Scientist: This site on TonB, from Gammaproteobacteria, asks a binder to hydrogen-bond with an exposed strand and cover hydrophobic side chains while accommodating charges of both signs. How does our nanobody approach that?

The target is: MKICLLTLVLLSGGVFATDSENCDSGFPISAARQGIEGFVQLGFDISTEGKPVNIKVIKSEPEGVFDAPAICALSKWQYKPKIVNGVAVTETGVKVQLDWDLE

The starting nanobody is: QVQLVESGGGLVQPGGSLRLSCAASGFTFDKYSMYWVRQPPGKGLEWVSGIMASGGLKIYADSVEGRFTIIRDNDKKMVYLQMTSLKTEDTAVYYCAKGGHYFDLSGMDYEGQGTQVTVSS

Here is the predicted structure of the unmutated complex.
Amino acid sequence: MKICLLTLVLLSGGVFATDSENCDSGFPISAARQGIEGFVQLGFDISTEGKPVNIKVIKSEPEGVFDAPAICALSKWQYKPKIVNGVAVTETGVKVQLDWDLE
Amino acid sequence: QVQLVESGGGLVQPGGSLRLSCAASGFTFDKYSMYWVRQPPGKGLEWVSGIMASGGLKIYADSVEGRFTIIRDNDKKMVYLQMTSLKTEDTAVYYCAKGGHYFDLSGMDYEGQGTQVTVSS
């Protein structure tokens, strides 16, 4: 179970611990109450089905505050798969930045 | 029916700034994510930036991070793209696009004519 750091903790049996479709990608309530803004830079691959996989945090500020919701938000995102010679291939080394702004 | 009207493009020198605007109508604006996409000369569409309905989460392509800022005004039903430190590679027709409730590049609607941005010395 390697798509998300949280997969191994949350679920057992035939279901992976990470269920990205049921995760919370919203602005963390404690951060919003304190007026905390920040960003997360994520690195990932795009699978042959267009899904973000192998998601890793490259950098975040504040450290650890927005990481989980950022991973959650990205995991719900769908891309157009990369096509080489008419065949879908994995695209590696993709980067994005997610900004968490209060206004 | 969804209507998106882009404006604010123009000719600018490298290092310059522009602010693009998108006026939206025909849907419940504050319930949908919004995007900017662009089409460079002779190339296909590429996504640039997205913003969730609440405005609290923004996402940027690596090529524009730190230079472009996406902003929405739900009261005026507007999306903006503030562009700074423009490069010749940013030359493209820029389109505003309506998304779904989550970021989903496969489901975007772009109905407008776009606005031309040309960066050249």

Colleague: Every structure and outcome here is computed, with no measured affinity behind it. Numbering is sequential along each chain, not by an antibody scheme.

Around CDR2, binder G56, K58 and Y60 pair backbone to backbone with target D101, D99 and Q97. Binder W47, L57 and I59 cover a hydrophobic patch of target W77, V96, L98 and W100. In CDR3, binder Y102, F103 and L105 meet the target stretch from K76 to Y79.

Scientist: Call the best design so far the reference. What does the first step, L57K+K58N+Y102F+D104R, do?

Colleague: It is predicted to impair binding. Binder L57 lies against target L98 and W100, and binder K58 forms a salt bridge with target D101. Putting charge on the hydrophobic patch and removing that bridge could both cost something, but the variant has no reliable pose to inspect.

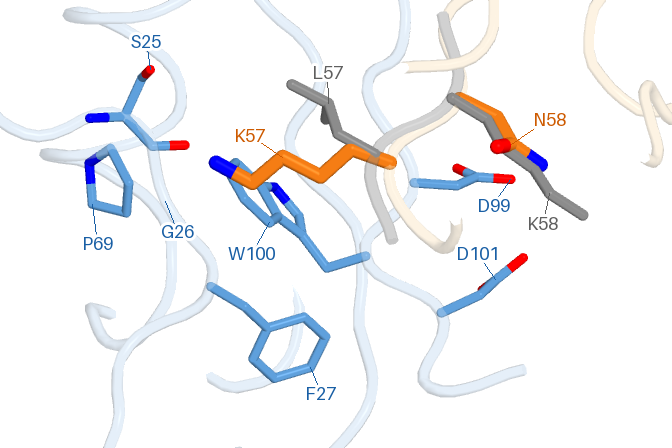
L57K+K58N is overlaid on the earlier pose near target D99, W100 and D101, with old side chains gray, new ones orange and target residues blue. In every panel, a dashed line is a polar contact in that particular model; only those that persist from model to model count as bonds in the text.

Scientist: What about H101R, in CDR3?

Colleague: Predicted binding is about the same, and the reference stays. Binder H101 has no steady target contact to lose, though the arginine variant cannot be placed confidently.

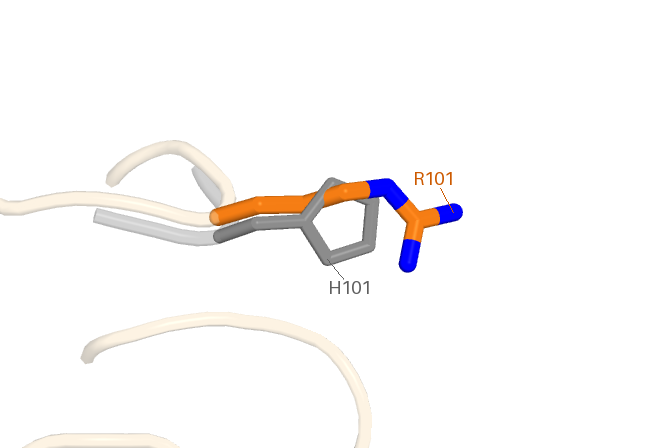
H101R is shown with no target residue close enough to draw.

Scientist: And K58N alone?

Colleague: That is computed to be unfavorable. The new pose is uncertain, but neutral asparagine cannot keep the salt bridge to target D101. This suggests the lysine side chain matters beyond its backbone bond to target D99.

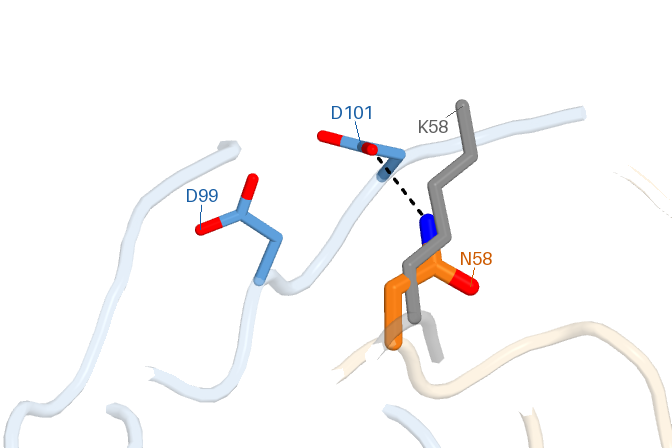
K58N is shown beside target D99 and D101.

Scientist: How does G56S+K58M+F103M+L105V fare?

Colleague: It is predicted to bind worse. The charge at binder 58 disappears again, and binder F103 and L105, both resting on target W77, are replaced. With four changes and no dependable pose, I cannot assign blame.

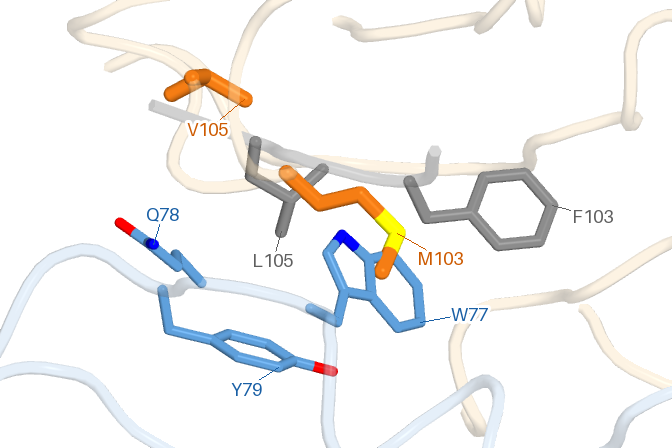
L105V+F103M is overlaid on the earlier pose near target W77, Q78 and Y79.

Scientist: What of Y102R+F103E+L105R+S106V, all in CDR3?

Colleague: That is expected to hurt. Two hydrophobic side chains against target W77 become charged, plausibly a poor match for that surface, although the new contacts are unresolved.

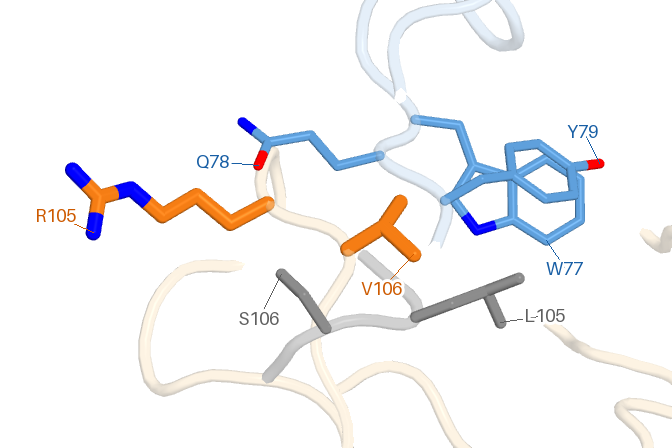
L105R+S106V is overlaid on the earlier pose beside target W77, Q78 and Y79.

Scientist: And Y102E?

Colleague: It is predicted to improve binding and becomes the reference. The tyrosine leans on target K76, whereas the glutamate has no steady contact. Attraction to that lysine is possible, but these contacts do not explain the gain.

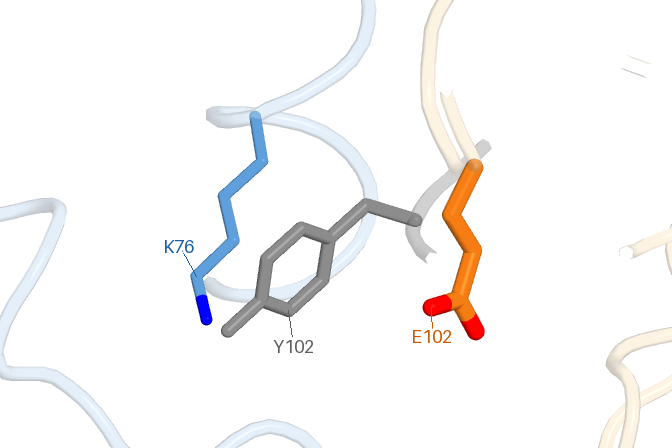
Y102E is shown near target K76.

Scientist: What happens with G55H+K58H+I59K+L105P?

Colleague: It is predicted to bind far worse. No trustworthy pose emerges, but binder I59 normally nestles against target W77, V96 and L98, where burying a lysine should be costly. The other changes, including the loss of binder K58, may contribute.

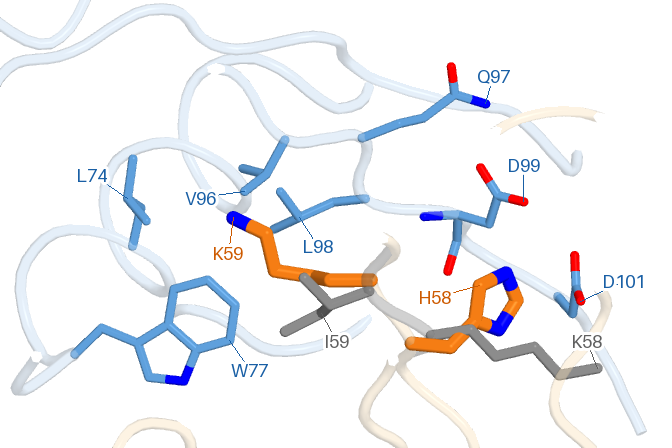
K58H+I59K is overlaid on the earlier pose near target W77, V96, L98 and D101.

Scientist: What does L57F do in CDR2?

Colleague: The change is computed to be unfavorable. Phenylalanine keeps target L98 and W100 and reaches target A73, while binder Y35 gains contact with target W77. However, binder K58 stops packing against target D101, so the larger ring may disturb the neighboring strand.

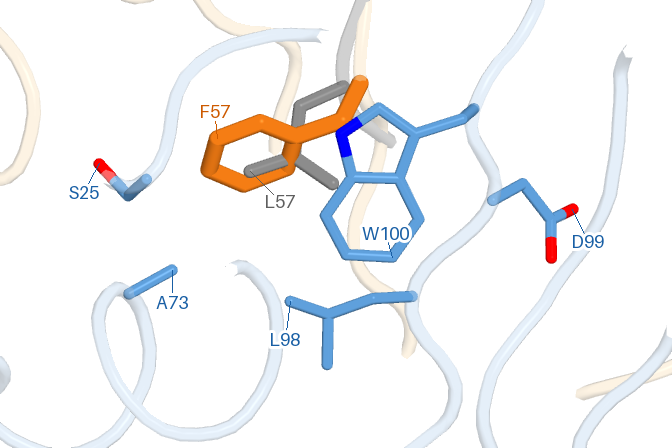
L57F is shown with target A73, L98 and W100.

Scientist: And D104N, in CDR3?

Colleague: It is expected to hurt greatly. The aspartate lies against target Q78, and the variant has no reliable placement. That contact alone does not explain why removing the charge costs so much.

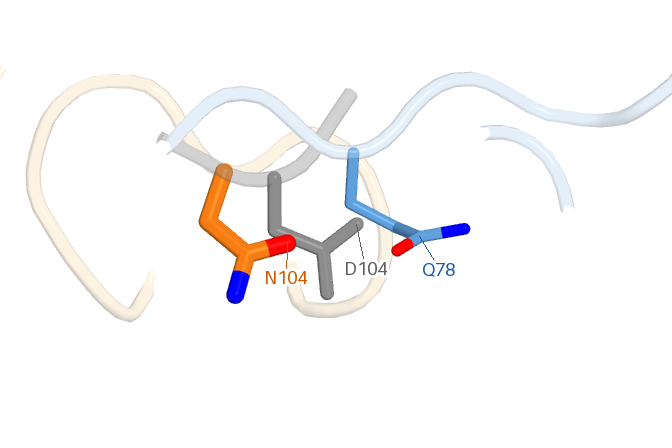
D104N is shown beside target Q78.

Scientist: How about I59S?

Colleague: That is predicted to impair binding severely. The pose is uncertain, but small, polar serine probably cannot cover target W77, V96 and L98 as isoleucine does.

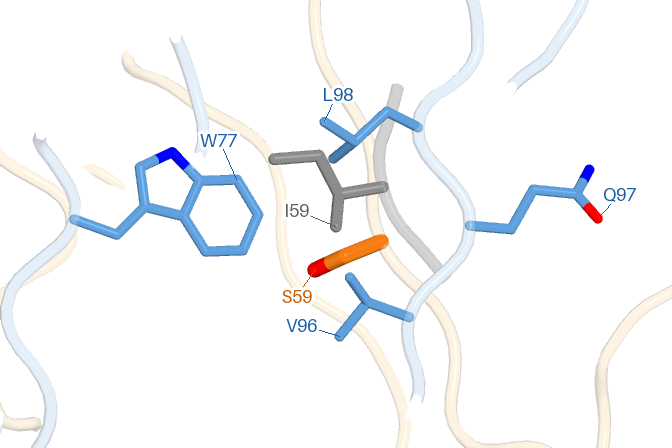
I59S is shown with target W77, V96 and L98.

Scientist: What comes of G56K+L57I+K58V+S106F?

Colleague: It is computed to be strongly unfavorable. Three consecutive binder residues along the paired strand change, as does binder S106, which touches target K80. Losing the salt bridge to target D101 is one candidate cause, with no clear pose to confirm it.

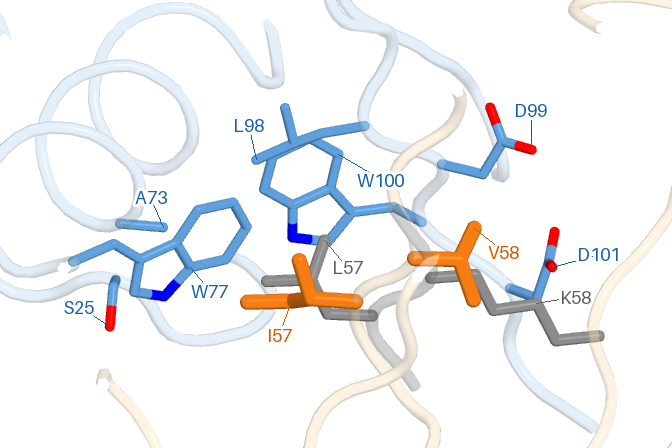
L57I+K58V is shown near target L98, D99, W100 and D101.

Scientist: And L57F+F103I+D104P+L105P?

Colleague: This variant is predicted to bind much worse. Binder F103 and L105 both touch target W77 and make backbone bonds to target Q78. Adjacent prolines could distort that loop, and L57F is already unfavorable alone, but the new arrangement is unresolved.

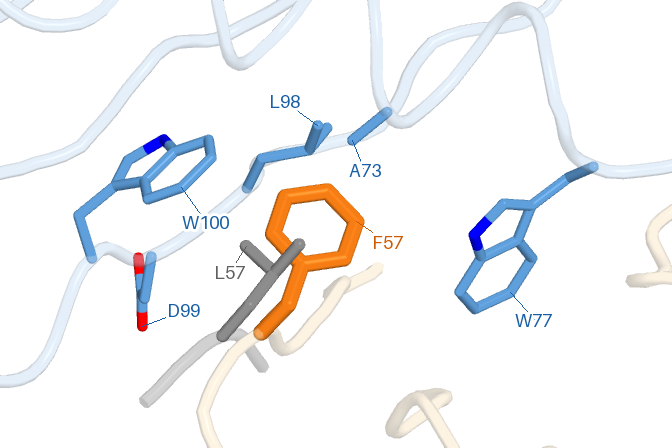
L57F is shown near target A73, W77, L98 and W100.

Scientist: What about M52S+F103I+L105P+M108L?

Colleague: It is predicted to bind far better, and all four changes enter the reference. Binder 103 trades its packing on target K76 and W77 and its bond to target Q78 for a backbone hydrogen bond to target W77. Binder P105 keeps target W77 but gives up target Y79 and the backbone bond to target Q78, while binder D104 gains contact with target W77.

Proline may settle the loop into a better shape around the tryptophan. Binder 52 and 108 make no steady target contact before or after, yet could act indirectly, so no single change earns the credit.

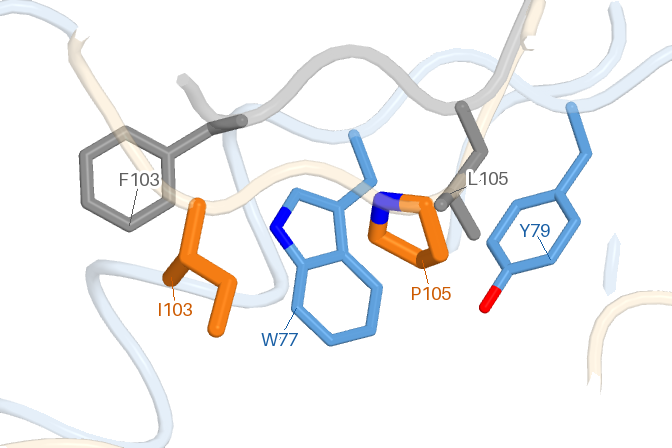
F103I+L105P is shown near target W77 and Y79, with the old binder laid onto the new pose.

Scientist: How does I59L compare?

Colleague: Predicted binding is essentially unchanged, so isoleucine stays. Both side chains cover target W77 and L98, suggesting that hydrophobic bulk matters more than branching. The variant loses a salt bridge that the reference now makes between binder E102 and target K76, without an evident net cost.

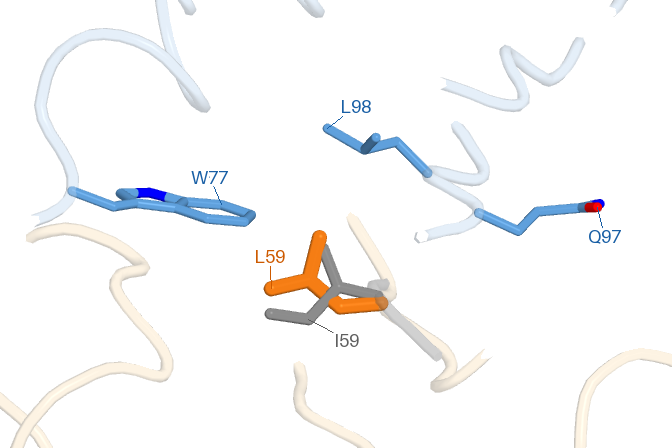
I59L is shown with target W77, Q97 and L98.

Scientist: And S106I, in CDR3?

Colleague: It is expected to hurt badly. Both residues touch target Q78, but only serine hydrogen-bonds to its backbone. Losing the hydroxyl probably leaves that polar group without a partner.

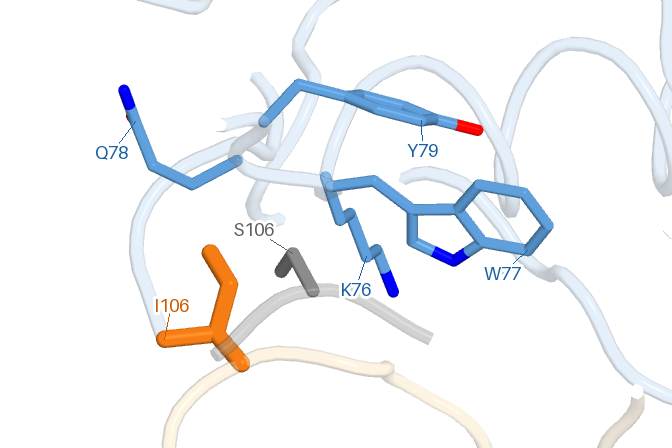
S106I is shown beside target W77, Q78 and Y79.

Scientist: What does D104N do on the present reference?

Colleague: Here it is predicted to improve binding greatly, and it is carried forward. Asparagine keeps the contact with target W77 and adds a hydrogen bond to the backbone of target K76, while binder W47 regains target W77. An amide can donate a hydrogen bond, which a carboxylate cannot. The same change is strongly unfavorable in the earlier background, so the four intervening changes presumably position it to reach this partner.

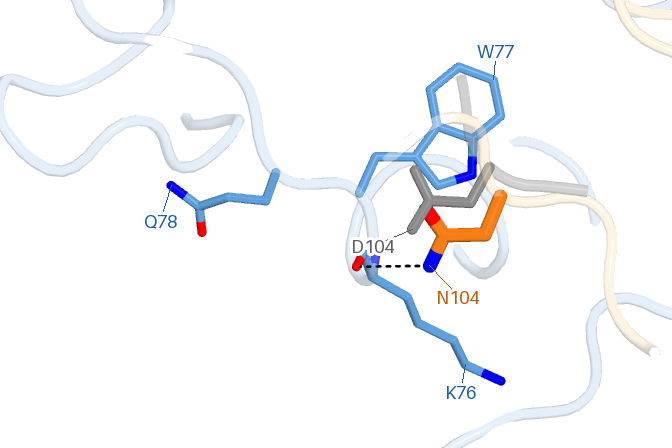
D104N is shown with target K76, W77 and Q78.

Scientist: And G55R+G56A+I103V+N104S?

Colleague: That is computed to be highly unfavorable. Binder R55 gains a salt bridge with target E103, and binder 56 and 103 keep their backbone bonds. But binder S104 loses the bond to target K76 and only grazes target W77 and Q78. Binder W47, K58 and Y60 also lose packing against target W77, D101 and Q97, respectively. Those losses apparently outweigh the new charge pair.

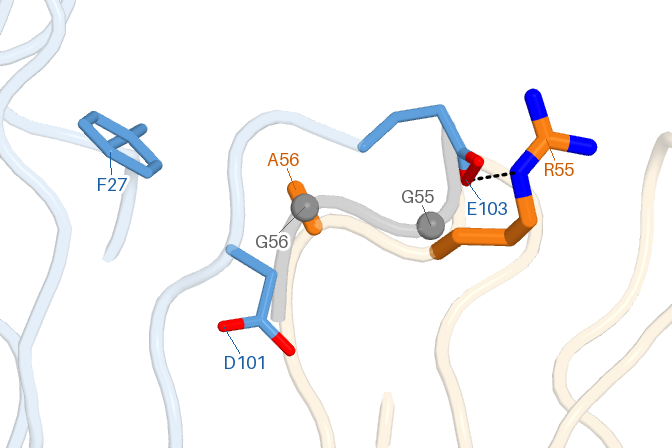
G56A+G55R is shown near target F27, D101 and E103.

Scientist: Which design comes out best overall?

Colleague: The one carrying M52S+Y102E+F103I+D104N+L105P+M108L. It is predicted to bind far better than the start, with a confidently modelled interface.

Its sequence is: QVQLVESGGGLVQPGGSLRLSCAASGFTFDKYSMYWVRQPPGKGLEWVSGISASGGLKIYADSVEGRFTIIRDNDKKMVYLQMTSLKTEDTAVYYCAKGGHEINPSGLDYEGQGTQVTVSS

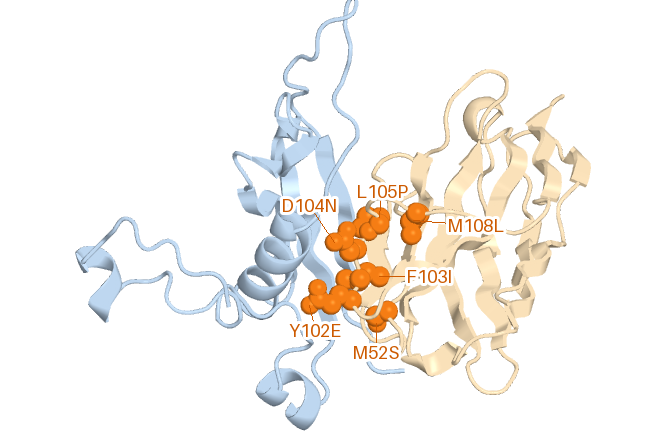
The final complex shows the target in pale blue and the binder in pale orange, with side chains that differ from the start as orange spheres.

Scientist: So what does this target want from a binder?

Colleague: The predictions favor backbone pairing through binder G56, K58 and Y60, with the lysine's positive charge facing target D101. Over the hydrophobic patch, they favor binder W47, leucine at 57, and isoleucine or leucine at 59.

In CDR3, they favor a loop fitted around target W77, with binder I103 and P105 as part of a combination that includes S52 and L108. In that setting, an amide at binder 104 and a small hydroxyl at 106 bond to the target backbone, while glutamate at binder 102 pairs with target K76.

They argue against removing binder K58, putting phenylalanine at 57, making 59 polar or replacing the serine at 106 with hydrophobic bulk. Avoid assuming that a change transfers between backgrounds, too: asparagine at binder 104 is expected to help only once the surrounding loop suits it.